The target is the putative phage tail fiber protein S from Pseudomonadota.

Target sequence: MPLTVDIKWREQYASSALNRKLAGVLDPGIYWGFAVAPGGGLNVRVFEGADPDYPVSVAVVERDGYSMTVRLDTDETVPILAPGTWHIVLEGSYIVGQDTSAALKAVPSPAPHHVVLAKVVVPEGAAAITTGMISAVGRSEAHPALHVARMVTMVTSLTESLIDARARLTNLERWAQAAGFDPATMY

Starting nanobody, numbered sequentially like the target: QVQLVESGGGLVQPGGSLRLSCAASGFISSINTMAWFRQAPGKEREGVSWLKTRSGKATYVDSVKDRFTISRHNANNTVYLQMNMLKPEDTAIYYCAALRFLRGGSPYLVEEYWGQGTQVTVSS

Here is the predicted structure of the unmutated complex.
Amino acid sequence: MPLTVDIKWREQYASSALNRKLAGVLDPGIYWGFAVAPGGGLNVRVFEGADPDYPVSVAVVERDGYSMTVRLDTDETVPILAPGTWHIVLEGSYIVGQDTSAALKAVPSPAPHHVVLAKVVVPEGAAAITTGMISAVGRSEAHPALHVARMVTMVTSLTESLIDARARLTNLERWAQAAGFDPATMY
Amino acid sequence: QVQLVESGGGLVQPGGSLRLSCAASGFISSINTMAWFRQAPGKEREGVSWLKTRSGKATYVDSVKDRFTISRHNANNTVYLQMNMLKPEDTAIYYCAALRFLRGGSPYLVEEYWGQGTQVTVSS
């Protein structure tokens, strides 16, 4: 049976097929950039990537079964229309046969498909957004796949348990030696 | 620590031109964005223009687009704001800002450094 390689140069793919290739590989969330700072007045500014080696902001938006990579390659200002608690979000939209779109907006309550960049709490009477009004509460960081995060937690826990177990074994060996037992024969 | 010193403000007639300078010193190698803000009497401070230090890409608020140009002289770490076709509503104190984006910590932290401002007055 000959081997088949399923990747070919110069092959046309339906958008849904390309989307399925990415499903489960790229978790939704912020991969790079999307820093948020005061933009003057009652505005915030969302920035493209900060590092010369990574000059654009990158996120993945998951909505209606589609996984969309969104890039911010120019800083953008987002207005806050009123006092209160706001969330700066990235919203994507893909409808088969129509243009793909993405927008940065301020919303009082994020939807499940939103990528949250920052929380902004605007007091009554505030004349301008300040750095102290902006926080990362709810920011949707793209993490390594969930199972990688779980493995890191598990490794940390096992390491701590191993350190404790070694300490207790050392104490037992000292106790056994004080009682006249040879640690080399106690295995 | 970043120090910013603005200069070049003054009095100018409507339709005139003025060039502001912002000299940056200190630990500036990691500054990601240089910006100009302005504050008119009795108004809130507003953004005017932003310049990416690496790419040289510039953005402007609509009210100054096509009239103002932000630029940078790399050799002396000076940022300029060339203001043409000045209007009375451009009268304000103009502030230079430097933004450093920090990795690590949450949120993505932005350190802001500000100059003391320079007065621009446009009057007939």
């Amino acid at each position: 049976m000959p081997l088949t390689v399923d990747i070919k140069w110069r092959e046309q793919y339906a958008s849904s097929a390309l989307n399925r290739k990415l499903a489960g590989v790229l978790d939704p969330g912020i991969y790079w950039g999307f820093a948020v700072a005061p933009g003057g007045g009652l505005n915030v500014r969302v920035f493209e990537g900060a590092d010369p080696d990574y000059p654009v902001s990158v996120a993945v938006v998951e909505r209606d079964g589609y996984s969309m990579t969104v890039r911010l390659d120019t800083d953008e200002t987002v207005p806050i229309l009123a006092p209160g608690t706001w969330h700066i979000v990235l919203e994507g939209s893909y409808i088969v046969g129509q243009d793909t779109s993405a927008a940065l907006k301020a919303v009082p309550s994020p939807a499940p498909h939103h990528v949250v960049l920052a929380k902004v709490v605007v007091p009554e009477g505030a004349a301008a957004i300040t750095t102290g009004m902006i926080s990362a509460v709810g920011r949707s960081e793209a993490h390594p796949a969930l199972h990688v995060a779980r493995m890191v937690t598990m490794v940390t826990s096992l390491t701590e348990s191993l350190i404790d177990a070694r300490a207790r074994l050392t104490n037992l060996e000292r106790w056994a030696q004080a009682a006249g037992f040879d640690p080399a024969t106690m295995y | 620590q970043v120090q910013l010193v603005e200069s070049g403000g003054g009095l100018v007639q409507p339709g005139g031109s003025l060039r502001l300078s912002c000299a940056a010193s200190g630990f500036i190698s990691s500054i990601n964005t240089m910006a100009w803000f302005r504050q008119a009497p009795g108004k809130e401070r507003e953004g005017v223009s932003w310049l990416k230090t690496r790419s040289g890409k510039a953005t402007y608020v609509d009210s100054v687009k096509d009239r103002f140009t932000i630029s940078r002289h790399n050799a002396n770490n000076t940022v300029y704001l060339q203001m043409n076709m000045l209007k009375p509503e451009d009268t304000a104190i103009y502030y230079c800002a430097a933004l450093r984006f920090l990795r690590g910590g949450s949120p993505y932290l932005v350190e802001e450094y500000w100059g003391q401002g320079t007065q621009v007055t446009v009057s007939s």

Every structure and binding outcome here is computed rather than measured.

## Variant 1: position 108

The binder with tyrosine 108 mutated to glycine is predicted to engage the target more tightly than the starting design does. In CDR3, Tyr108 rests against the target's Ala35 and Arg139. Glycine gives up those contacts but forms a backbone-to-backbone hydrogen bond with target Val36, while binder Leu109 picks up target Ser135. Removing the ring probably lets the loop lie closer to the target's strand. This variant becomes the incumbent.

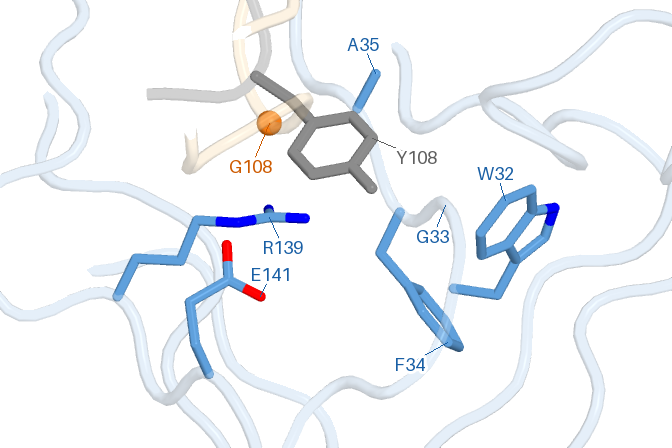
Tyrosine 108 to glycine near target Ala35 and Arg139, with the old side chain gray, the new residue orange and target residues blue. These views use one predicted model apiece and draw its polar contacts as dashes; a bond that most other predictions lack is treated as absent in the text.

## Variant 2: position 101

The phenylalanine 101 to valine variant seems, in the model, to bind less strongly than the incumbent. Phe101 in CDR3 covers the target's Ala35, Phe47 and Ala50, whereas valine reaches only the alanines. Binder Trp50 also loses Phe47, and Lys57 stops packing against target Glu48. Valine is likely too short for this hydrophobic patch, so Phe101 stays.

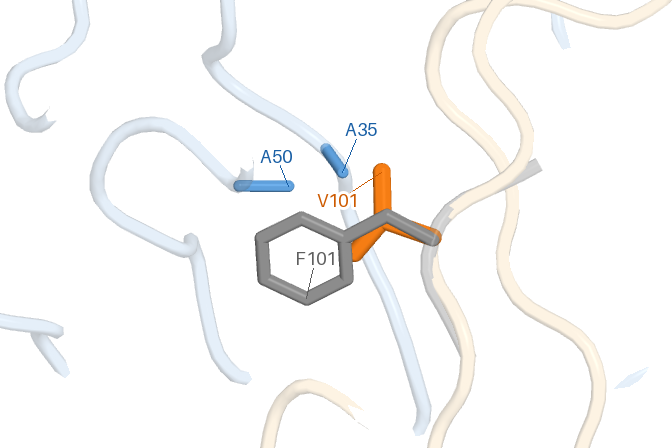
Phenylalanine 101 to valine beside target Ala35 and Ala50, with the old binder overlaid on the new pose.

## Variant 3: position 106

My guess from the prediction is that serine 106 to tyrosine weakens binding. This CDR3 serine only grazes the target's Arg139 and Glu141. Tyrosine leans on Glu141, but the salt bridge from binder Arg103 to target Asp51 disappears. A ring against a charged side chain may offer too little to justify its bulk, and the mutation is dropped.

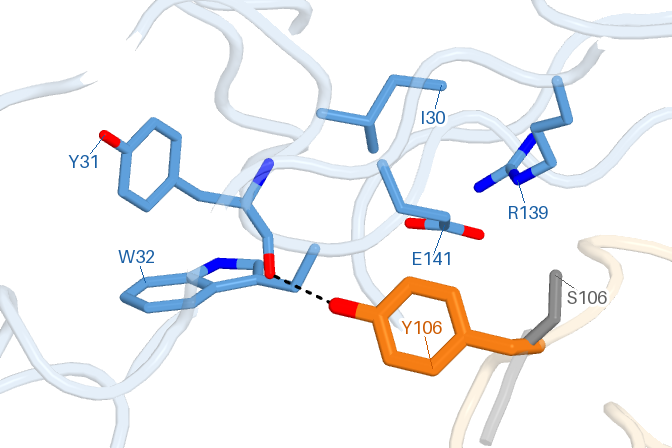
Serine 106 to tyrosine near target Trp32, Arg139 and Glu141, with the old binder overlaid on the new pose.

## Variant 4: positions 32, 33, 52 and 109

If you mutate asparagine 32 to aspartate, threonine 33 to valine, lysine 52 to leucine and leucine 109 to glycine, predicted binding stays about where it is. In CDR1, Asp32 and Val33 firm up marginal contacts with the target's Ala50 and Phe47, respectively. In CDR2, Leu52 still touches target Glu48 but cannot keep lysine's salt bridge to Asp75.

In CDR3, Gly109 gives up leucine's hold on target Ile134, Ser135 and Ala136. Binder Pro107 gains target Val36, Ala118 and Arg139, while Val110 loses target Ala37 and the Arg103 salt bridge goes. Gains and losses may cancel, but the individual effects cannot be separated. The incumbent stands.

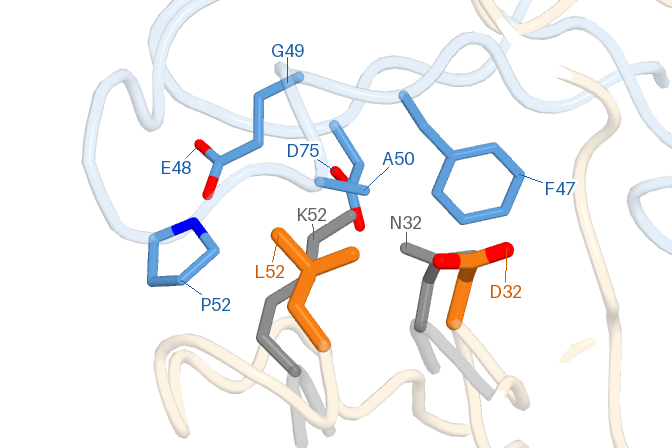
Lysine 52 to leucine and asparagine 32 to aspartate, with target Phe47, Glu48, Ala50 and Asp75.

## Variant 5: position 99

In silico, the leucine 99 to valine variant's affinity is on par with the incumbent's. Either side chain at this CDR3 position touches the target's Phe47. Around it, binder Thr33 gains Phe47 as Trp50 loses it, among other small exchanges. Neighbors seem able to compensate for a shorter side chain, but Leu99 is retained.

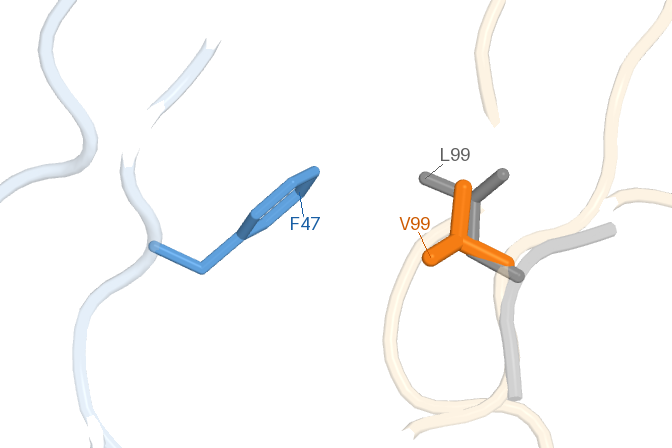
Leucine 99 to valine next to target Phe47.

## Variant 6: position 110

The binder bearing valine 110 to isoleucine is expected to engage the target less tightly than the incumbent does. Both residues sit against target Ala37, but with isoleucine in CDR3 the binder's pose shifts. Pro107 gains contacts, while Gly108 loses its hydrogen bond to target Val36, Arg103 its salt bridge, and Lys57 its packing on target Glu48. I suspect there is no room for the extra carbon. Val110 stays.

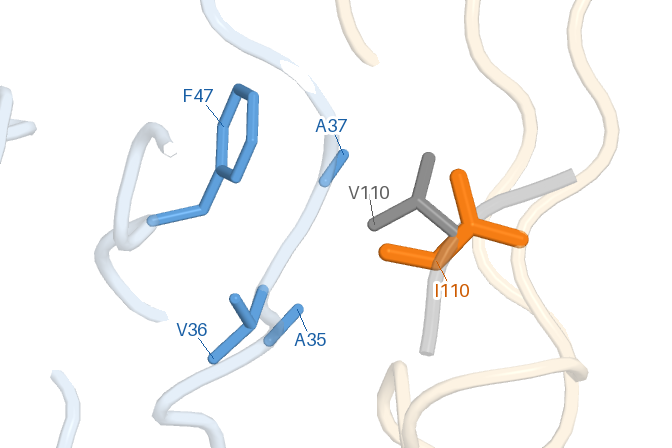
Valine 110 to isoleucine, with target Ala35, Val36, Ala37 and Phe47.

## Variant 7: position 112

The glutamate 112 to methionine variant appears to have stronger computed binding than the incumbent. Glu112 in CDR3 lies against the target's Pro38 and hydrogen-bonds to Thr131; methionine packs against both. The backbone of binder Pro107 gains a hydrogen bond to target Arg139, although Arg103 loses its salt bridge and framework Glu44 leaves target Ala127.

A flexible nonpolar side chain plausibly suits the proline ring and threonine methyl, and avoids the cost of stripping water from a carboxylate. Met112 is carried forward.

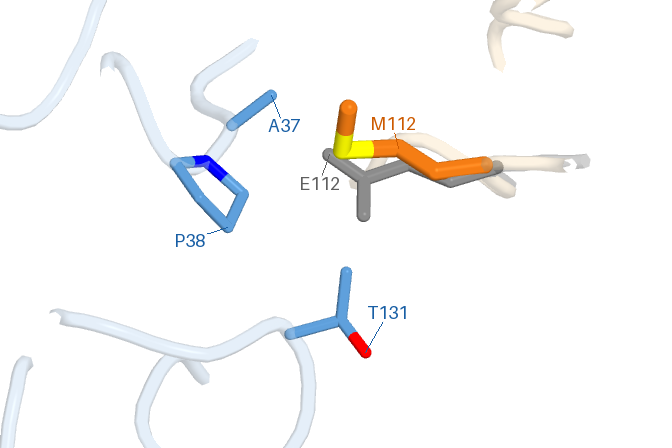
Glutamate 112 to methionine, with target Ala37, Pro38 and Thr131.

## Variant 8: position 101

Going by the model, I expect phenylalanine 101 to tyrosine to weaken binding. Tyrosine keeps the same target partners, Ala35, Phe47 and Ala50, and its hydroxyl finds no hydrogen bond to the target. Elsewhere, binder Met112 loses Thr131 and Glu44 regains Ala127. The contacts at position 101 do not explain the decline. Phe101 remains.

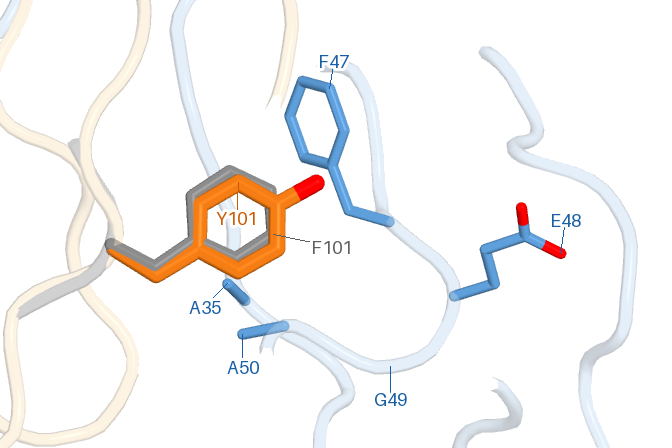
Phenylalanine 101 to tyrosine among target Ala35, Phe47 and Ala50.

## Variant 9: position 32

If you change asparagine 32 to arginine, predicted binding goes down. Like asparagine, arginine only brushes the target's Ala50, so CDR1 acquires a charge without a partner on the target. Binder Glu44 regains Ala127, but the Pro107 hydrogen bond to Arg139 and the Met112 contact with Thr131 vanish. Why contacts in another loop respond is unclear. The mutation is not kept.

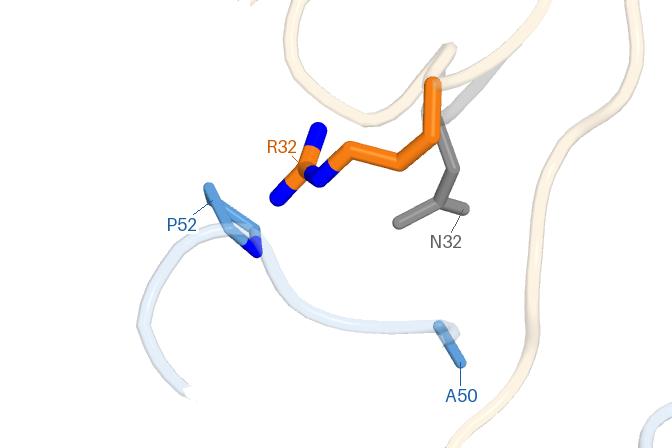
Asparagine 32 to arginine near target Ala50 and Pro52.

## Variant 10: position 52

The computed affinity of the lysine 52 to arginine variant improves over the incumbent's. Lysine touches the target's Glu48 but forms a salt bridge only with Asp75. Arginine bridges to both and also packs against Asp75, probably because its broad guanidinium group can serve two carboxylates at once.

The rest of CDR2 adjusts: Lys57 gives up its Glu48 salt bridge and settles against target Thr74, while Thr59 moves its hydrogen bond from target Arg45 to Asp75. In CDR3, Pro107 loses its hydrogen bond to Arg139. Arg52 joins the incumbent.

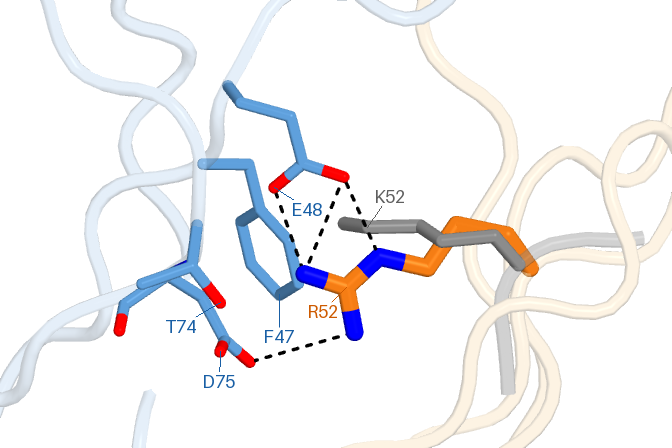
Lysine 52 to arginine, with target Glu48, Thr74 and Asp75.

## Variant 11: position 101

With Arg52 now in place, the binder bearing phenylalanine 101 to tyrosine is modelled to engage the target about as tightly as the incumbent does. The ring again covers target Ala35, Phe47 and Ala50, and no other contacts change. The hydroxyl's effect apparently depends on the background, though it helps in neither. Phe101 is kept.

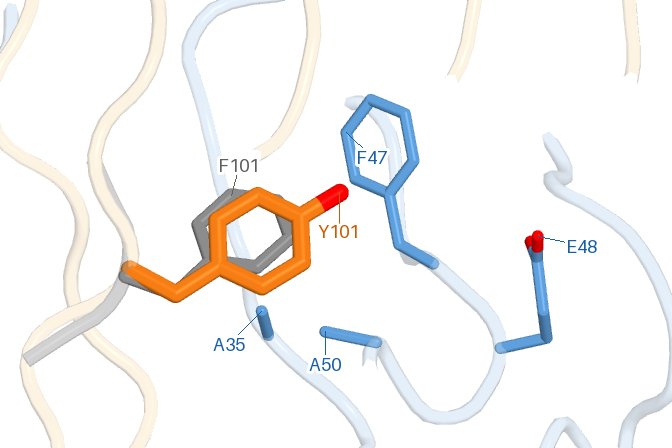
Phenylalanine 101 to tyrosine near target Ala35, Phe47 and Ala50, with the old binder overlaid on the new pose.

## Variant 12: position 59

It seems from the prediction that the threonine 59 to isoleucine variant binds less strongly than the incumbent. Isoleucine still touches the target's Asp75 but has no hydroxyl to hydrogen-bond with it. Binder Lys57 also lets go of target Thr74, and Arg52 shifts its packing from Asp75 to Glu48. Threonine may help organize this polar cluster, and it stays.

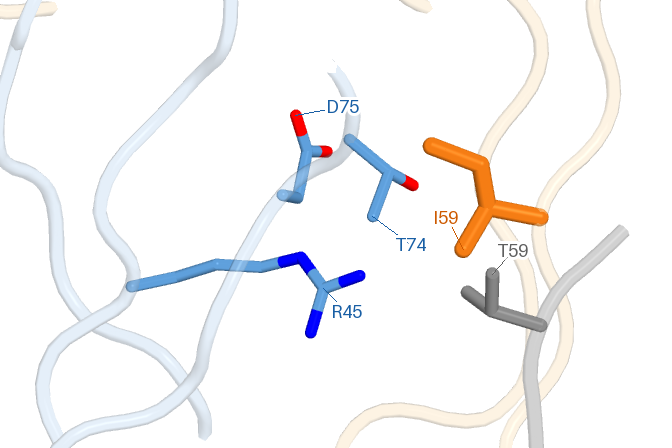
Threonine 59 to isoleucine, with target Arg45, Thr74 and Asp75.

## Variant 13: position 57

My reading of the model is that lysine 57 to tyrosine leaves binding essentially unchanged. Tyrosine preserves lysine's hydrogen bond and packing with target Thr74 but loses the hydrogen bond to the Asp73 backbone. Possibly offsetting that, binder Arg54 gains a salt bridge to target Asp53, Arg52 reaches Ala50, and Gly108 recovers its Val36 bond, which the incumbent now lacks. A positive charge looks optional here, though Lys57 is retained.

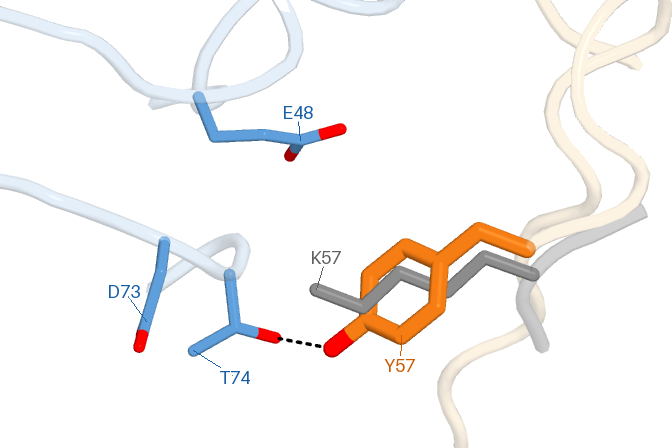
Lysine 57 to tyrosine, with target Glu48, Asp73 and Thr74.

## Variant 14: position 99

If you mutate leucine 99 to valine in the present incumbent, computed binding stays put. This time valine leaves the target's Phe47 and only skims Ala37. Binder Thr33 again moves onto Phe47 and Val110 gains target Thr131, while Phe101 loses Ala50. Coverage of Phe47 appears to be a shared job. The incumbent is unchanged.

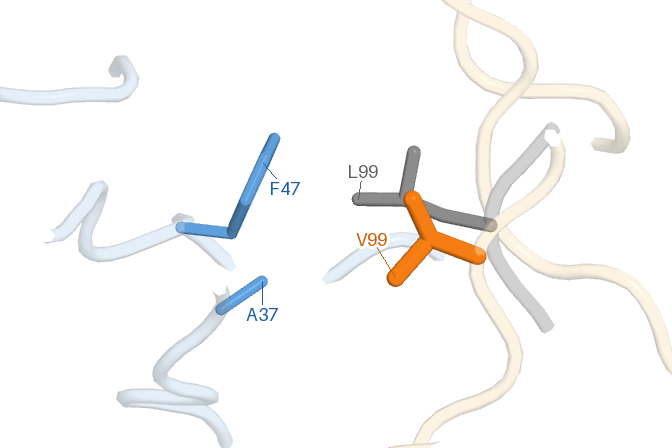
Leucine 99 to valine near target Ala37 and Phe47.

## Variant 15: position 59

In silico, affinity declines relative to the incumbent for threonine 59 to valine. Valine has nearly threonine's shape, yet makes only glancing contact with the target's Arg45, Thr74 and Asp75. As with isoleucine, the Asp75 hydrogen bond goes, Arg52 stops packing on Asp75, and Lys57 leaves Thr74. Gains elsewhere, including a Lys57 salt bridge to target Glu48, do not make up for it. The two substitutions point to the hydroxyl as the important feature, so Thr59 stays.

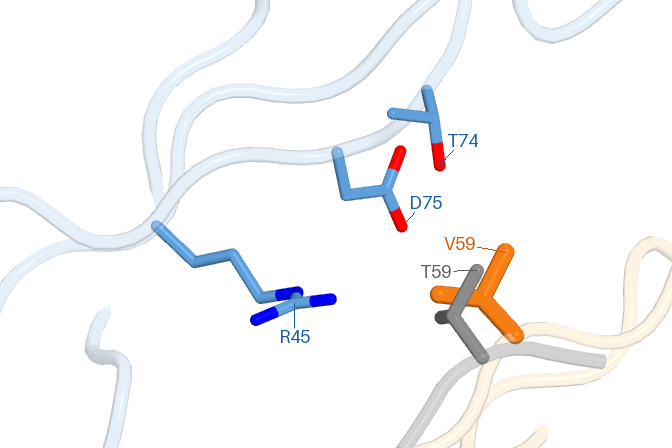
Threonine 59 to valine, with target Arg45, Thr74 and Asp75.

## Variant 16: position 107

The binder bearing proline 107 to leucine is predicted to hold the target about as tightly as the incumbent does. In CDR3, proline makes a backbone hydrogen bond with target Ala136 and rests on Arg139, while leucine hardly reaches either. In exchange, binder Gly108 recovers its Val36 bond and Lys57 its Glu48 salt bridge. Proline looks replaceable, but leucine is not adopted.

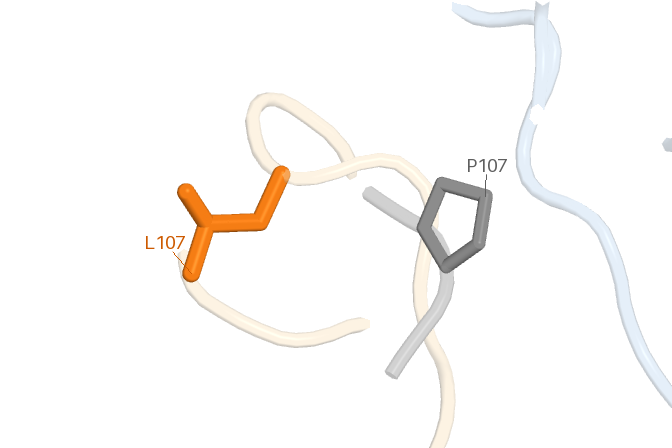
Proline 107 to leucine, with the old binder overlaid on the new pose and no target residue close enough to draw.

## Variant 17: positions 33, 54, 105 and 107

The variant combining threonine 33 to valine, arginine 54 to lysine, glycine 105 to arginine and proline 107 to glycine appears, by prediction, to bind more strongly than the incumbent. In CDR1, Val33 turns a faint contact with the target's Phe47 into steady packing. In CDR2, Lys54 keeps target Pro52 but loses arginine's salt bridge to Asp51, and nearby Lys57 stops packing on Thr74.

In CDR3, Arg105 just grazes target Ala136, where glycine had no steady contact. Gly107 trades proline's contacts for a backbone hydrogen bond to target Arg139, and Gly108 bonds to Val36 again. Better hydrophobic coverage and a more pliable loop could both contribute, but no mutation can be credited alone. All four are kept.

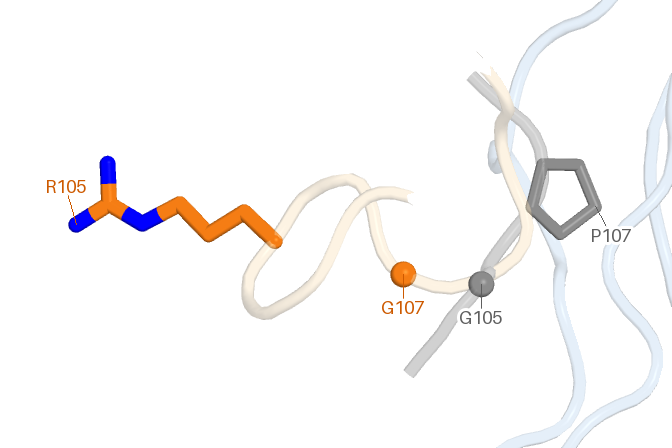
Proline 107 to glycine and glycine 105 to arginine, with the old binder overlaid on the new pose and no target residue close enough to draw.

## What the predictions favor

That variant is the best overall, with a confidently modelled interface and far better predicted binding than the start. It carries Val33, Arg52, Lys54, Arg105, Gly107, Gly108 and Met112.

Final sequence: QVQLVESGGGLVQPGGSLRLSCAASGFISSINVMAWFRQAPGKEREGVSWLRTKSGKATYVDSVKDRFTISRHNANNTVYLQMNMLKPEDTAIYYCAALRFLRGRSGGLVEMYWGQGTQVTVSS

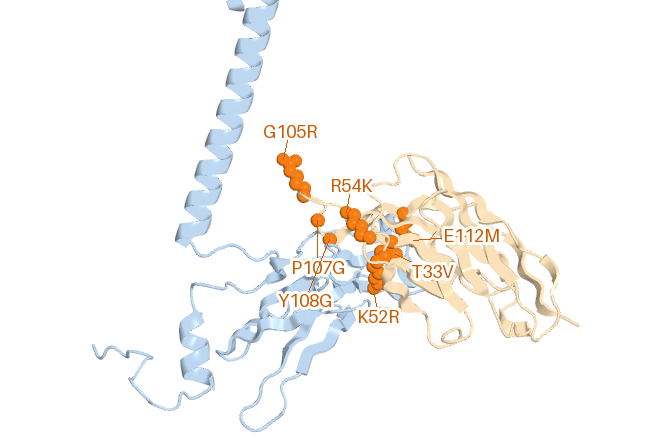
The whole final complex, with the target pale blue, the binder pale orange and side chains that differ from the start as orange spheres.

The predictions favor hydrophobic cover over the target's Ala35, Phe47 and Ala50. Phenylalanine serves best at binder position 101, supported on Phe47 by Val33, Trp50 and Leu99, where valine is also tolerated. The target's acidic Glu48 and Asp75 call for arginine at binder position 52 and a hydroxyl at 59, while 57 accepts lysine or tyrosine.

In CDR3, the models prefer glycine at 108, which can bring the backbone to target Val36, a compact valine at 110 against Ala37, and methionine at 112 against Pro38 and Thr131. Leu109 covers target Ile134 to Ala136. The binder's framework also contributes, with Phe37 on target Gly39 and Gly40 and backbone bonds from positions 45 and 47 to target Gly41 and Gly39, although no variant tests these.

The predictions argue against shrinking binder Phe101, replacing Thr59 with a nonpolar residue, enlarging Val110, or introducing tyrosine at 106 or arginine at 32.